# Nanobody mutants against UPF0235 protein CL471_04805

The target is UPF0235 protein CL471_04805, from Acidobacteriota bacterium.

Target sequence: MSANDQRPEQIGVVDTPTGAMLSVHAVPRAGRSRVSGVRDGRVLVRLAAAPVDGDANRELIDLLSGILKTPQTRIRLVRGHSSRRKRLLIEGLSAAAVAQRLAGALVDRV

Starting nanobody, numbered sequentially: QVQLVESGGGLVQPGRSLRLSCAASGYTGSFDYMAWYRQAPGKQRELVASIFEGDFTDYADSVKGRFTISRDNGKNTVYLQMNSLKPEDTAVYYCNVDARNYWGQGTQVTVSS

Predicted starting complex, target first:
């Protein structure tokens, strides 16, 4: 049934020479920020701040830093600063590593 | 059936330039991500340049400032302009699209006096 086995390209993550490029769809929501699924080849992320401002970008980077176990300084927003559709460079991790850690966060409990 | 055809390699002296191209055929989807890898004898294949959505580029430190990746908007074709070539750039060069397991035969670049 599942052709979706959490491979990097299926969740919007690809290798780059210095790390991995992650594609995110940010959704506004009250409460704690979290990774909540995959939709249309992008990781769905719930953010308390509106996705179109700098607070949301900071919140997103903080969330990803925790999930990916990598310093915030290695997570750079490269596209979508004022958009729900965001792209981030994760320096020092492979696309496979990013996908694995995001998949682990998706199966975490509430 | 996807085929990737790399071309443009050759034997050149240090300091010279080459332009590689990669044409994809038999693919029905669109590529968001295209990349160049290289593999020197006795070494692992390494990612040297990538381009995402036609405008975000990233480069390995060893080629920054010397290599430029680009793509043709009307075709699934990616290019690698390699300037100031060094003997250390000697390798078989391969292109890749969307990180899929589709590889061509590669194109040999040899930089030697």
């Amino acid at each position: 049934m599942s052709a979706n086995d959490q491979r990097p390209e299926q969740i919007g993550v690809v290798d780059t020479p210095t790390g991995a490029m992650l594609s995110v769809h940010a959704v506004p929501r009250a409460g704690r920020s979290r990774v909540s699924g995959v939709r249309d080849g992008r990781v769905l992320v719930r953010l308390a701040a509106a996705p179109v401002d700098g607070d949301a970008n900071r919140e997103l980077i903080d969330l990803l830093s925790g999930i990916l176990k990598t310093p915030q300084t290695r997570i750079r927003l490269v596209r979508g600063h004022s958009s729900r559709r965001k792209r981030l460079l994760i320096e020092g991790l492979s696309a496979a590593a990013v996908a694995q850690r995001l998949a682990g966060a998706l199966v975490d409990r509430v | 059936q996807v085929q990737l055809v790399e071309s443009g390699g050759g034997l050149v002296q240090p300091g010279r330039s080459l332009r590689l191209s990669c044409a994809a055929s038999g693919y029905t989807g669109s590529f968001d991500y295209m990349a160049w890898y290289r593999q020197a004898p006795g070494k692992q294949r390494e990612l040297v340049a990538s381009i995402f959505e036609g405008d975000f580029t990233d480069y390995a430190d060893s080629v920054k400032g010397r290599f430029t990746i680009s793509r043709d908007n009307g075709k699934n074709t990616v290019y690698l302009q390699m300037n100031s070539l060094k003997p250390e750039d000697t390798a078989v060069y391969y292109c890749n699209v969307d990180a899929r397991n589709y590889w061509g035969q590669g194109t040999q670049v040899t930089v030697s006096s």

All structures and binding outcomes here are computed, and none has been measured.

## Mutant 1

If I introduce F to I at position 56 and A to G at position 99, does predicted binding go down?

Result: No, it goes up. The starting nanobody has no reliable placement, whereas here I56 in CDR2 rests against target R79. G99 in CDR3 makes no lasting contact. Neither mutation can be credited separately, and both enter the current lead.

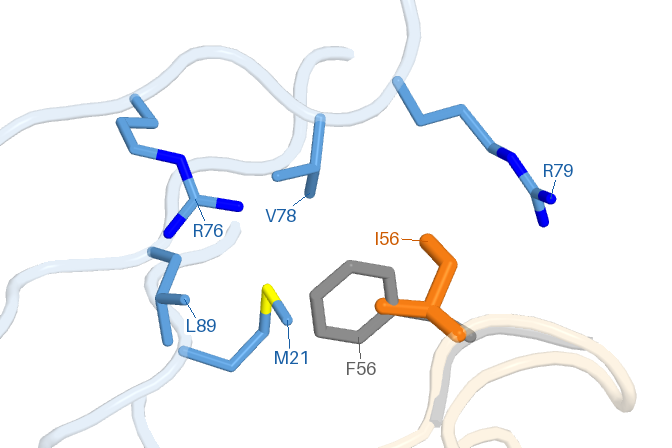
F to I at position 56 near target V78 and R79, with the old side chain gray, the new orange and target residues blue. The close-ups each come from a single predicted structure, whose polar contacts are dashed; the text follows the consensus of the predictions, so the two can differ.

## Mutant 2

Do G to E at position 54 and D to E at position 98 improve or worsen predicted binding?

Result: They improve it greatly, and both are kept. The contacts hardly explain why. Position 54 has no stable partner before or after, and E98 only grazes target E9 and V14, where D98 had none.

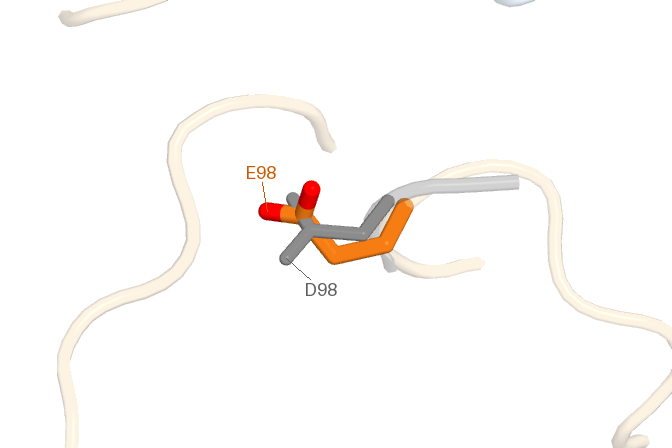
D to E at position 98, with no target residue close enough to draw.

## Mutant 3

Is E to G at position 98 predicted to help, hurt or be neutral?

Result: It hurts badly. G98 still brushes target E9 but loses V14, while binder Y33 gains contact with target D15. These small shifts do not account for the drop, though glycine may loosen CDR3.

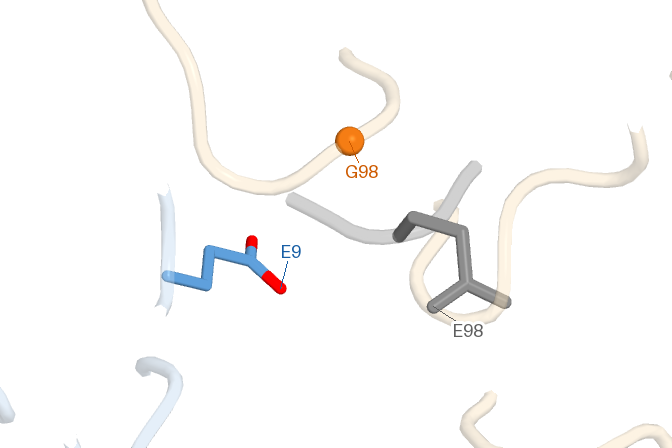
E to G at position 98 near target E9.

## Mutant 4

With F to I at position 52, does predicted binding fall?

Result: Yes, it drops. Both side chains lie against target M21 and R87, and binder Y33 picks up target D15. A flat aromatic ring may cover methionine and arginine better than branched isoleucine does.

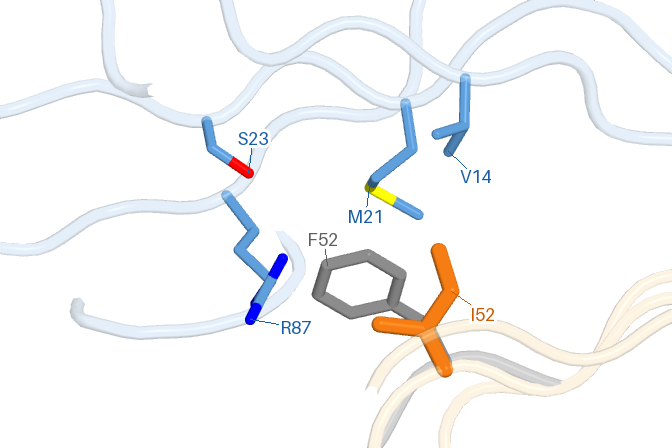
F to I at position 52 near target M21 and R87.

## Mutant 5

Do D to E at position 32 and Y to G at position 33 strengthen or weaken modelled binding?

Result: They weaken it sharply, leaving no dependable placement. In the current lead's CDR1, D32 forms a salt bridge with target R87, while Y33 sits against target V14 and hydrogen-bonds to the D15 backbone. Lengthening the acid or removing the ring could be responsible.

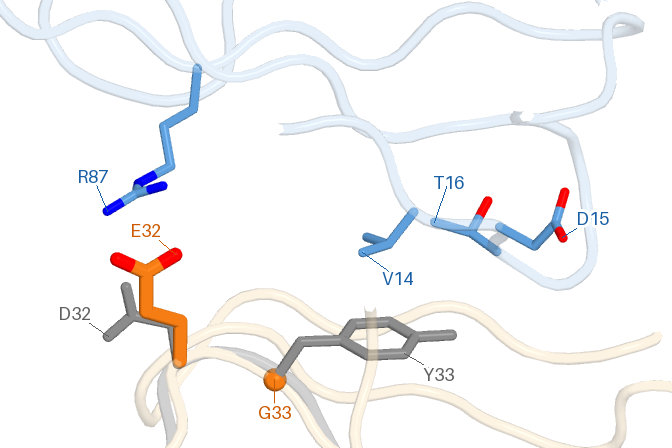
D to E at position 32 and Y to G at position 33, overlaid on the earlier pose near target V14, D15 and R87.

## Mutant 6

How do D to M at position 32 and R to Y at position 100 rate: helpful, harmful or neutral?

Result: Harmful to predicted binding. Uncharged M32 gives up the salt bridge and only skims target R87. Y100 meets target E9, where R100 had no stable partner. The lost charge pair plausibly outweighs that gain, but the mutations are not separated.

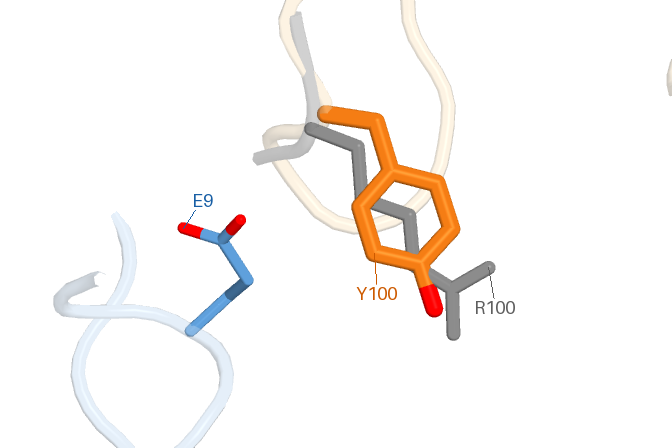
R to Y at position 100 near target E9.

## Mutant 7

If I make S to I at position 50, does predicted binding go down?

Result: No, it rises, and I50 joins the current lead. Serine only grazes the target loop at T16 and P17, whereas isoleucine packs against both. This nonpolar contact seems to outweigh three losses: binder Y33's hydrogen bond and L47's packing, both with target D15, and binder E53's salt bridge with target R87.

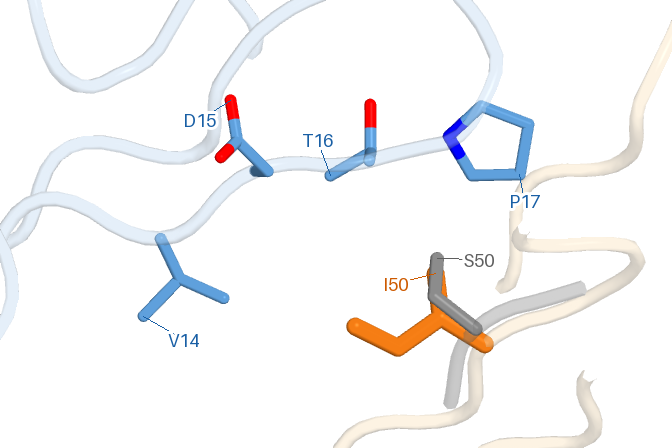
S to I at position 50 near target T16 and P17.

## Mutant 8

Do Y to I at position 33 and F to Y at position 52 improve or worsen predicted binding?

Result: They worsen it greatly, and the nanobody cannot be placed reliably. In the current lead, Y33 covers target V14, and F52 spans target V14, T16, M21 and R87. Losing one ring and adding a hydroxyl to the other may disrupt this shared patch.

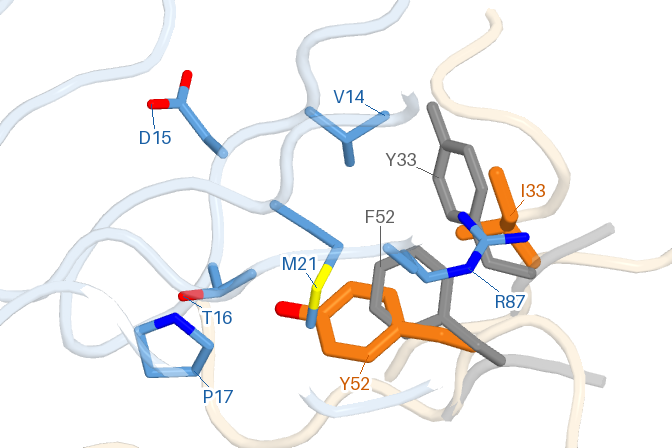
Y to I at position 33 and F to Y at position 52, overlaid on the earlier pose near target V14, M21 and R87.

## Mutant 9

Should I to Y at position 50 with F to Y at position 52 help, hurt or be neutral?

Result: The pair is predicted to hurt severely, with no credible placement. Two tyrosines may crowd the space around target T16, which I50 and F52 both contact. Y52 appears in two poor mutants, but never alone.

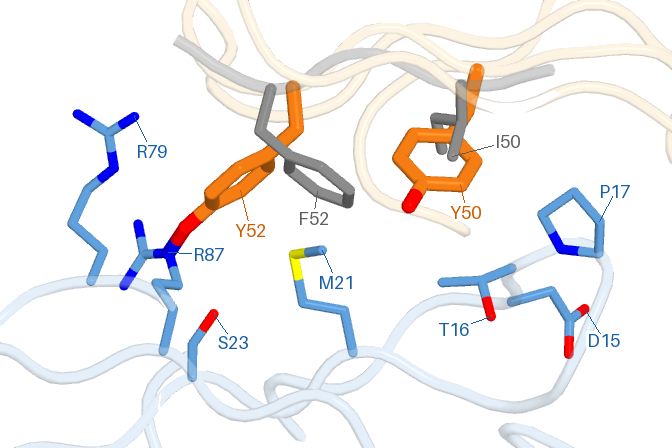
I to Y at position 50 and F to Y at position 52 near target T16, P17 and M21.

## Mutant 10

With F to L at position 52, does modelled binding decline?

Result: Yes, steeply. Leucine keeps target M21 but loses V14, T16 and R87. Being hydrophobic is apparently not enough without the ring's breadth.

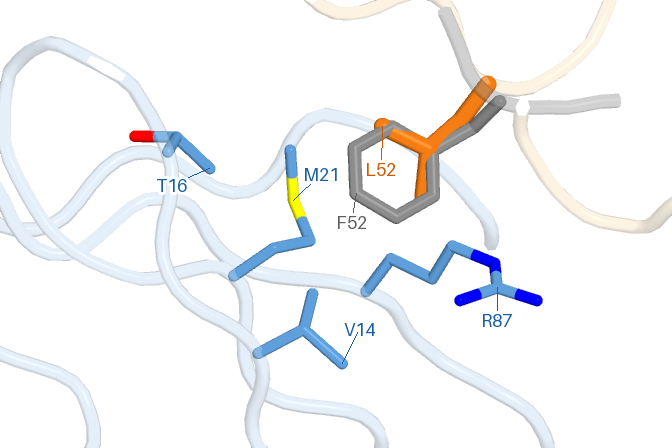
F to L at position 52 near target V14, T16, M21 and R87.

## Mutant 11

Does F to S at position 52 improve or worsen predicted binding?

Result: It worsens it greatly, and no convincing placement remains. Small, polar serine probably leaves bare the target patch that phenylalanine covers.

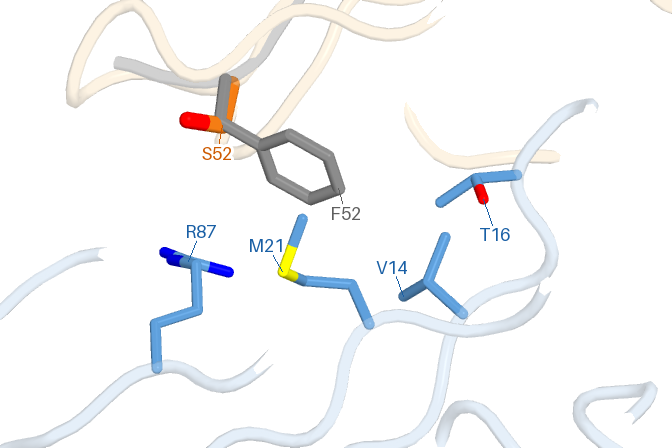
F to S at position 52, overlaid on the earlier pose near target M21 and R87.

## Mutant 12

Are E to G at position 54 and E to D at position 98 helpful, harmful or neutral?

Result: Neutral in the prediction, so the current lead stays. Either residue at 54 only brushes target R79, and neither acid at 98 holds a contact. This reverses mutant 2 without erasing its gain, suggesting that the pair matters less once I50 is present.

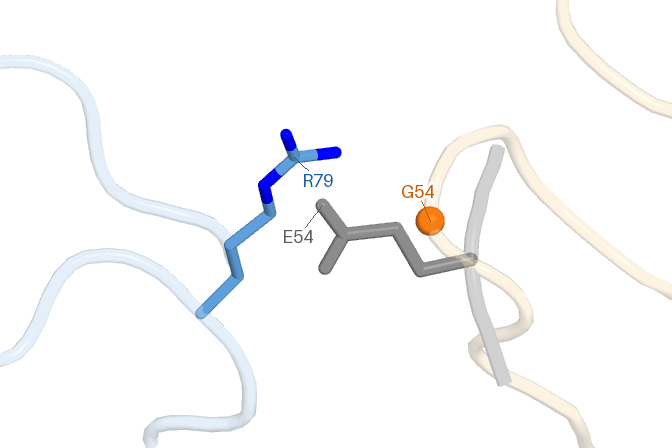
E to G at position 54 near target R79.

## Mutant 13

If I combine F to L at position 52 with D to Y at position 58, does predicted binding go down?

Result: Yes, heavily, and the placement becomes uncertain. In the current lead, D58 packs along target T16, P17 and T18, hydrogen-bonding to both threonines and the T18 backbone. Tyrosine is unlikely to reproduce that network, but L52 alone is already very damaging, so Y58's share is unknown.

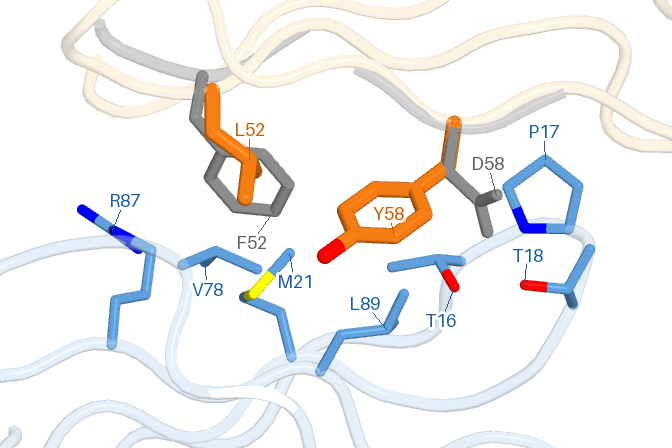
F to L at position 52 and D to Y at position 58, overlaid on the earlier pose near target T16, T18 and M21.

## Mutant 14

Does I to D at position 56 strengthen or weaken predicted binding?

Result: It weakens it sharply, leaving no trustworthy placement. I56 lies against target V78 and R79. Although aspartate could in principle pair with arginine, this spot seems to favor nonpolar contact with the valine and the arginine's hydrocarbon stem.

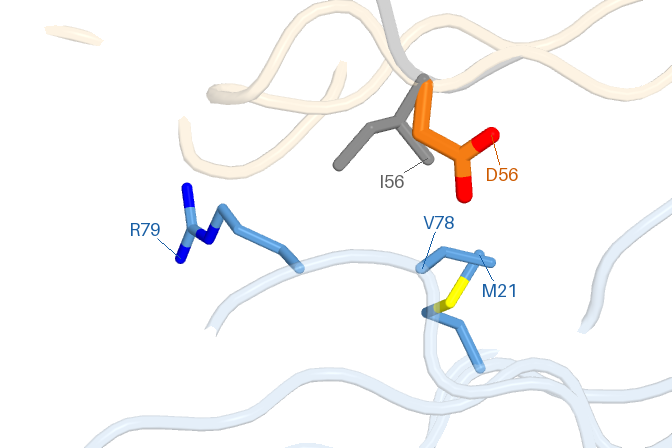
I to D at position 56, overlaid on the earlier pose near target V78 and R79.

## Mutant 15

Is Y to I at position 33, by itself, expected to help, hurt or be neutral?

Result: It hurts. Isoleucine scarcely reaches target V14, and the salt bridge to target R87 passes from binder D32 to E53. The ring may both cover V14 and position CDR1. The drop is smaller than in mutant 8, suggesting that Y52 adds harm there.

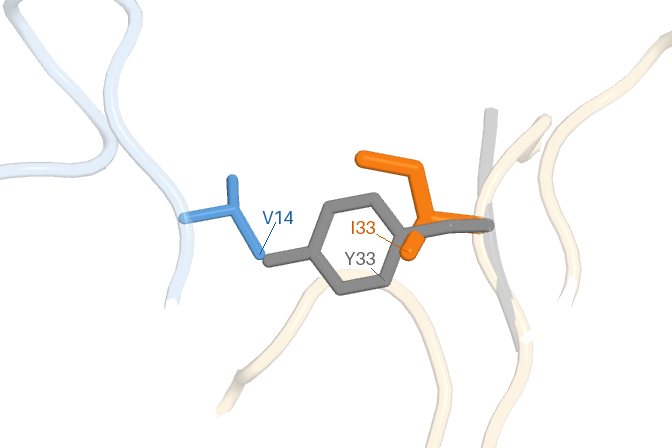
Y to I at position 33 near target V14.

## Mutant 16

With I to M at position 50, does predicted binding fall?

Result: No, it holds steady. Methionine keeps target T16 and P17 and adds D15, while binder E53 gains packing with target R79 and a salt bridge with R87. The extra contacts bring no clear advantage, so I50 stays.

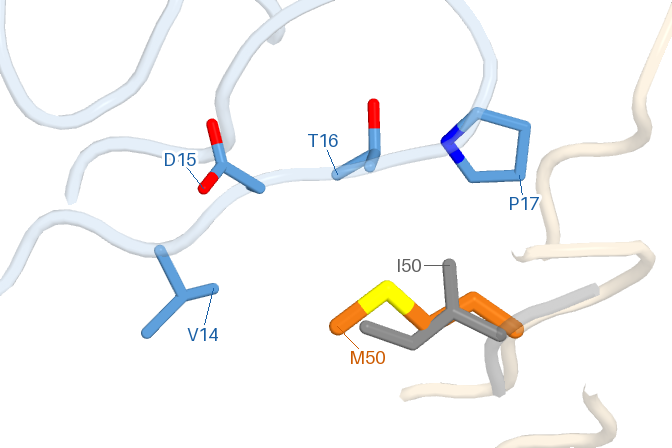
I to M at position 50 near target D15, T16 and P17.

## What the predictions favor

Mutant 7 is the best overall, with far better predicted binding than the start and a confidently modelled interface. It carries I50, E54, I56, E98 and G99.

Final sequence: QVQLVESGGGLVQPGRSLRLSCAASGYTGSFDYMAWYRQAPGKQRELVAIIFEEDITDYADSVKGRFTISRDNGKNTVYLQMNSLKPEDTAVYYCNVEGRNYWGQGTQVTVSS

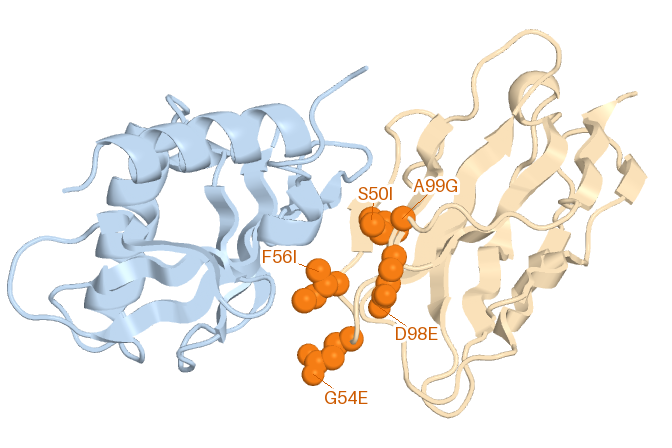
The final complex, with the target pale blue, the binder pale orange and side chains that differ from the start as orange spheres.

The predictions favor an interface built mainly on CDR2. Binder position 52 wants phenylalanine across target V14, T16, M21 and R87. Position 50 suits isoleucine or methionine against target T16 and P17, alongside framework L47. Position 56 favors isoleucine against target V78 and R79, and position 33 favors tyrosine over target V14.

Acidic binder residues supply the polar contacts: D32 pairs with target R87, E53 pairs with target R79, and D58 hydrogen-bonds to target T16 and T18. Their individual importance is less certain, since none is mutated alone.

The predictions argue against losing the ring at 33 or 52, placing aspartate at 56 or glycine at 98, and, more tentatively, adding a hydroxyl to F52.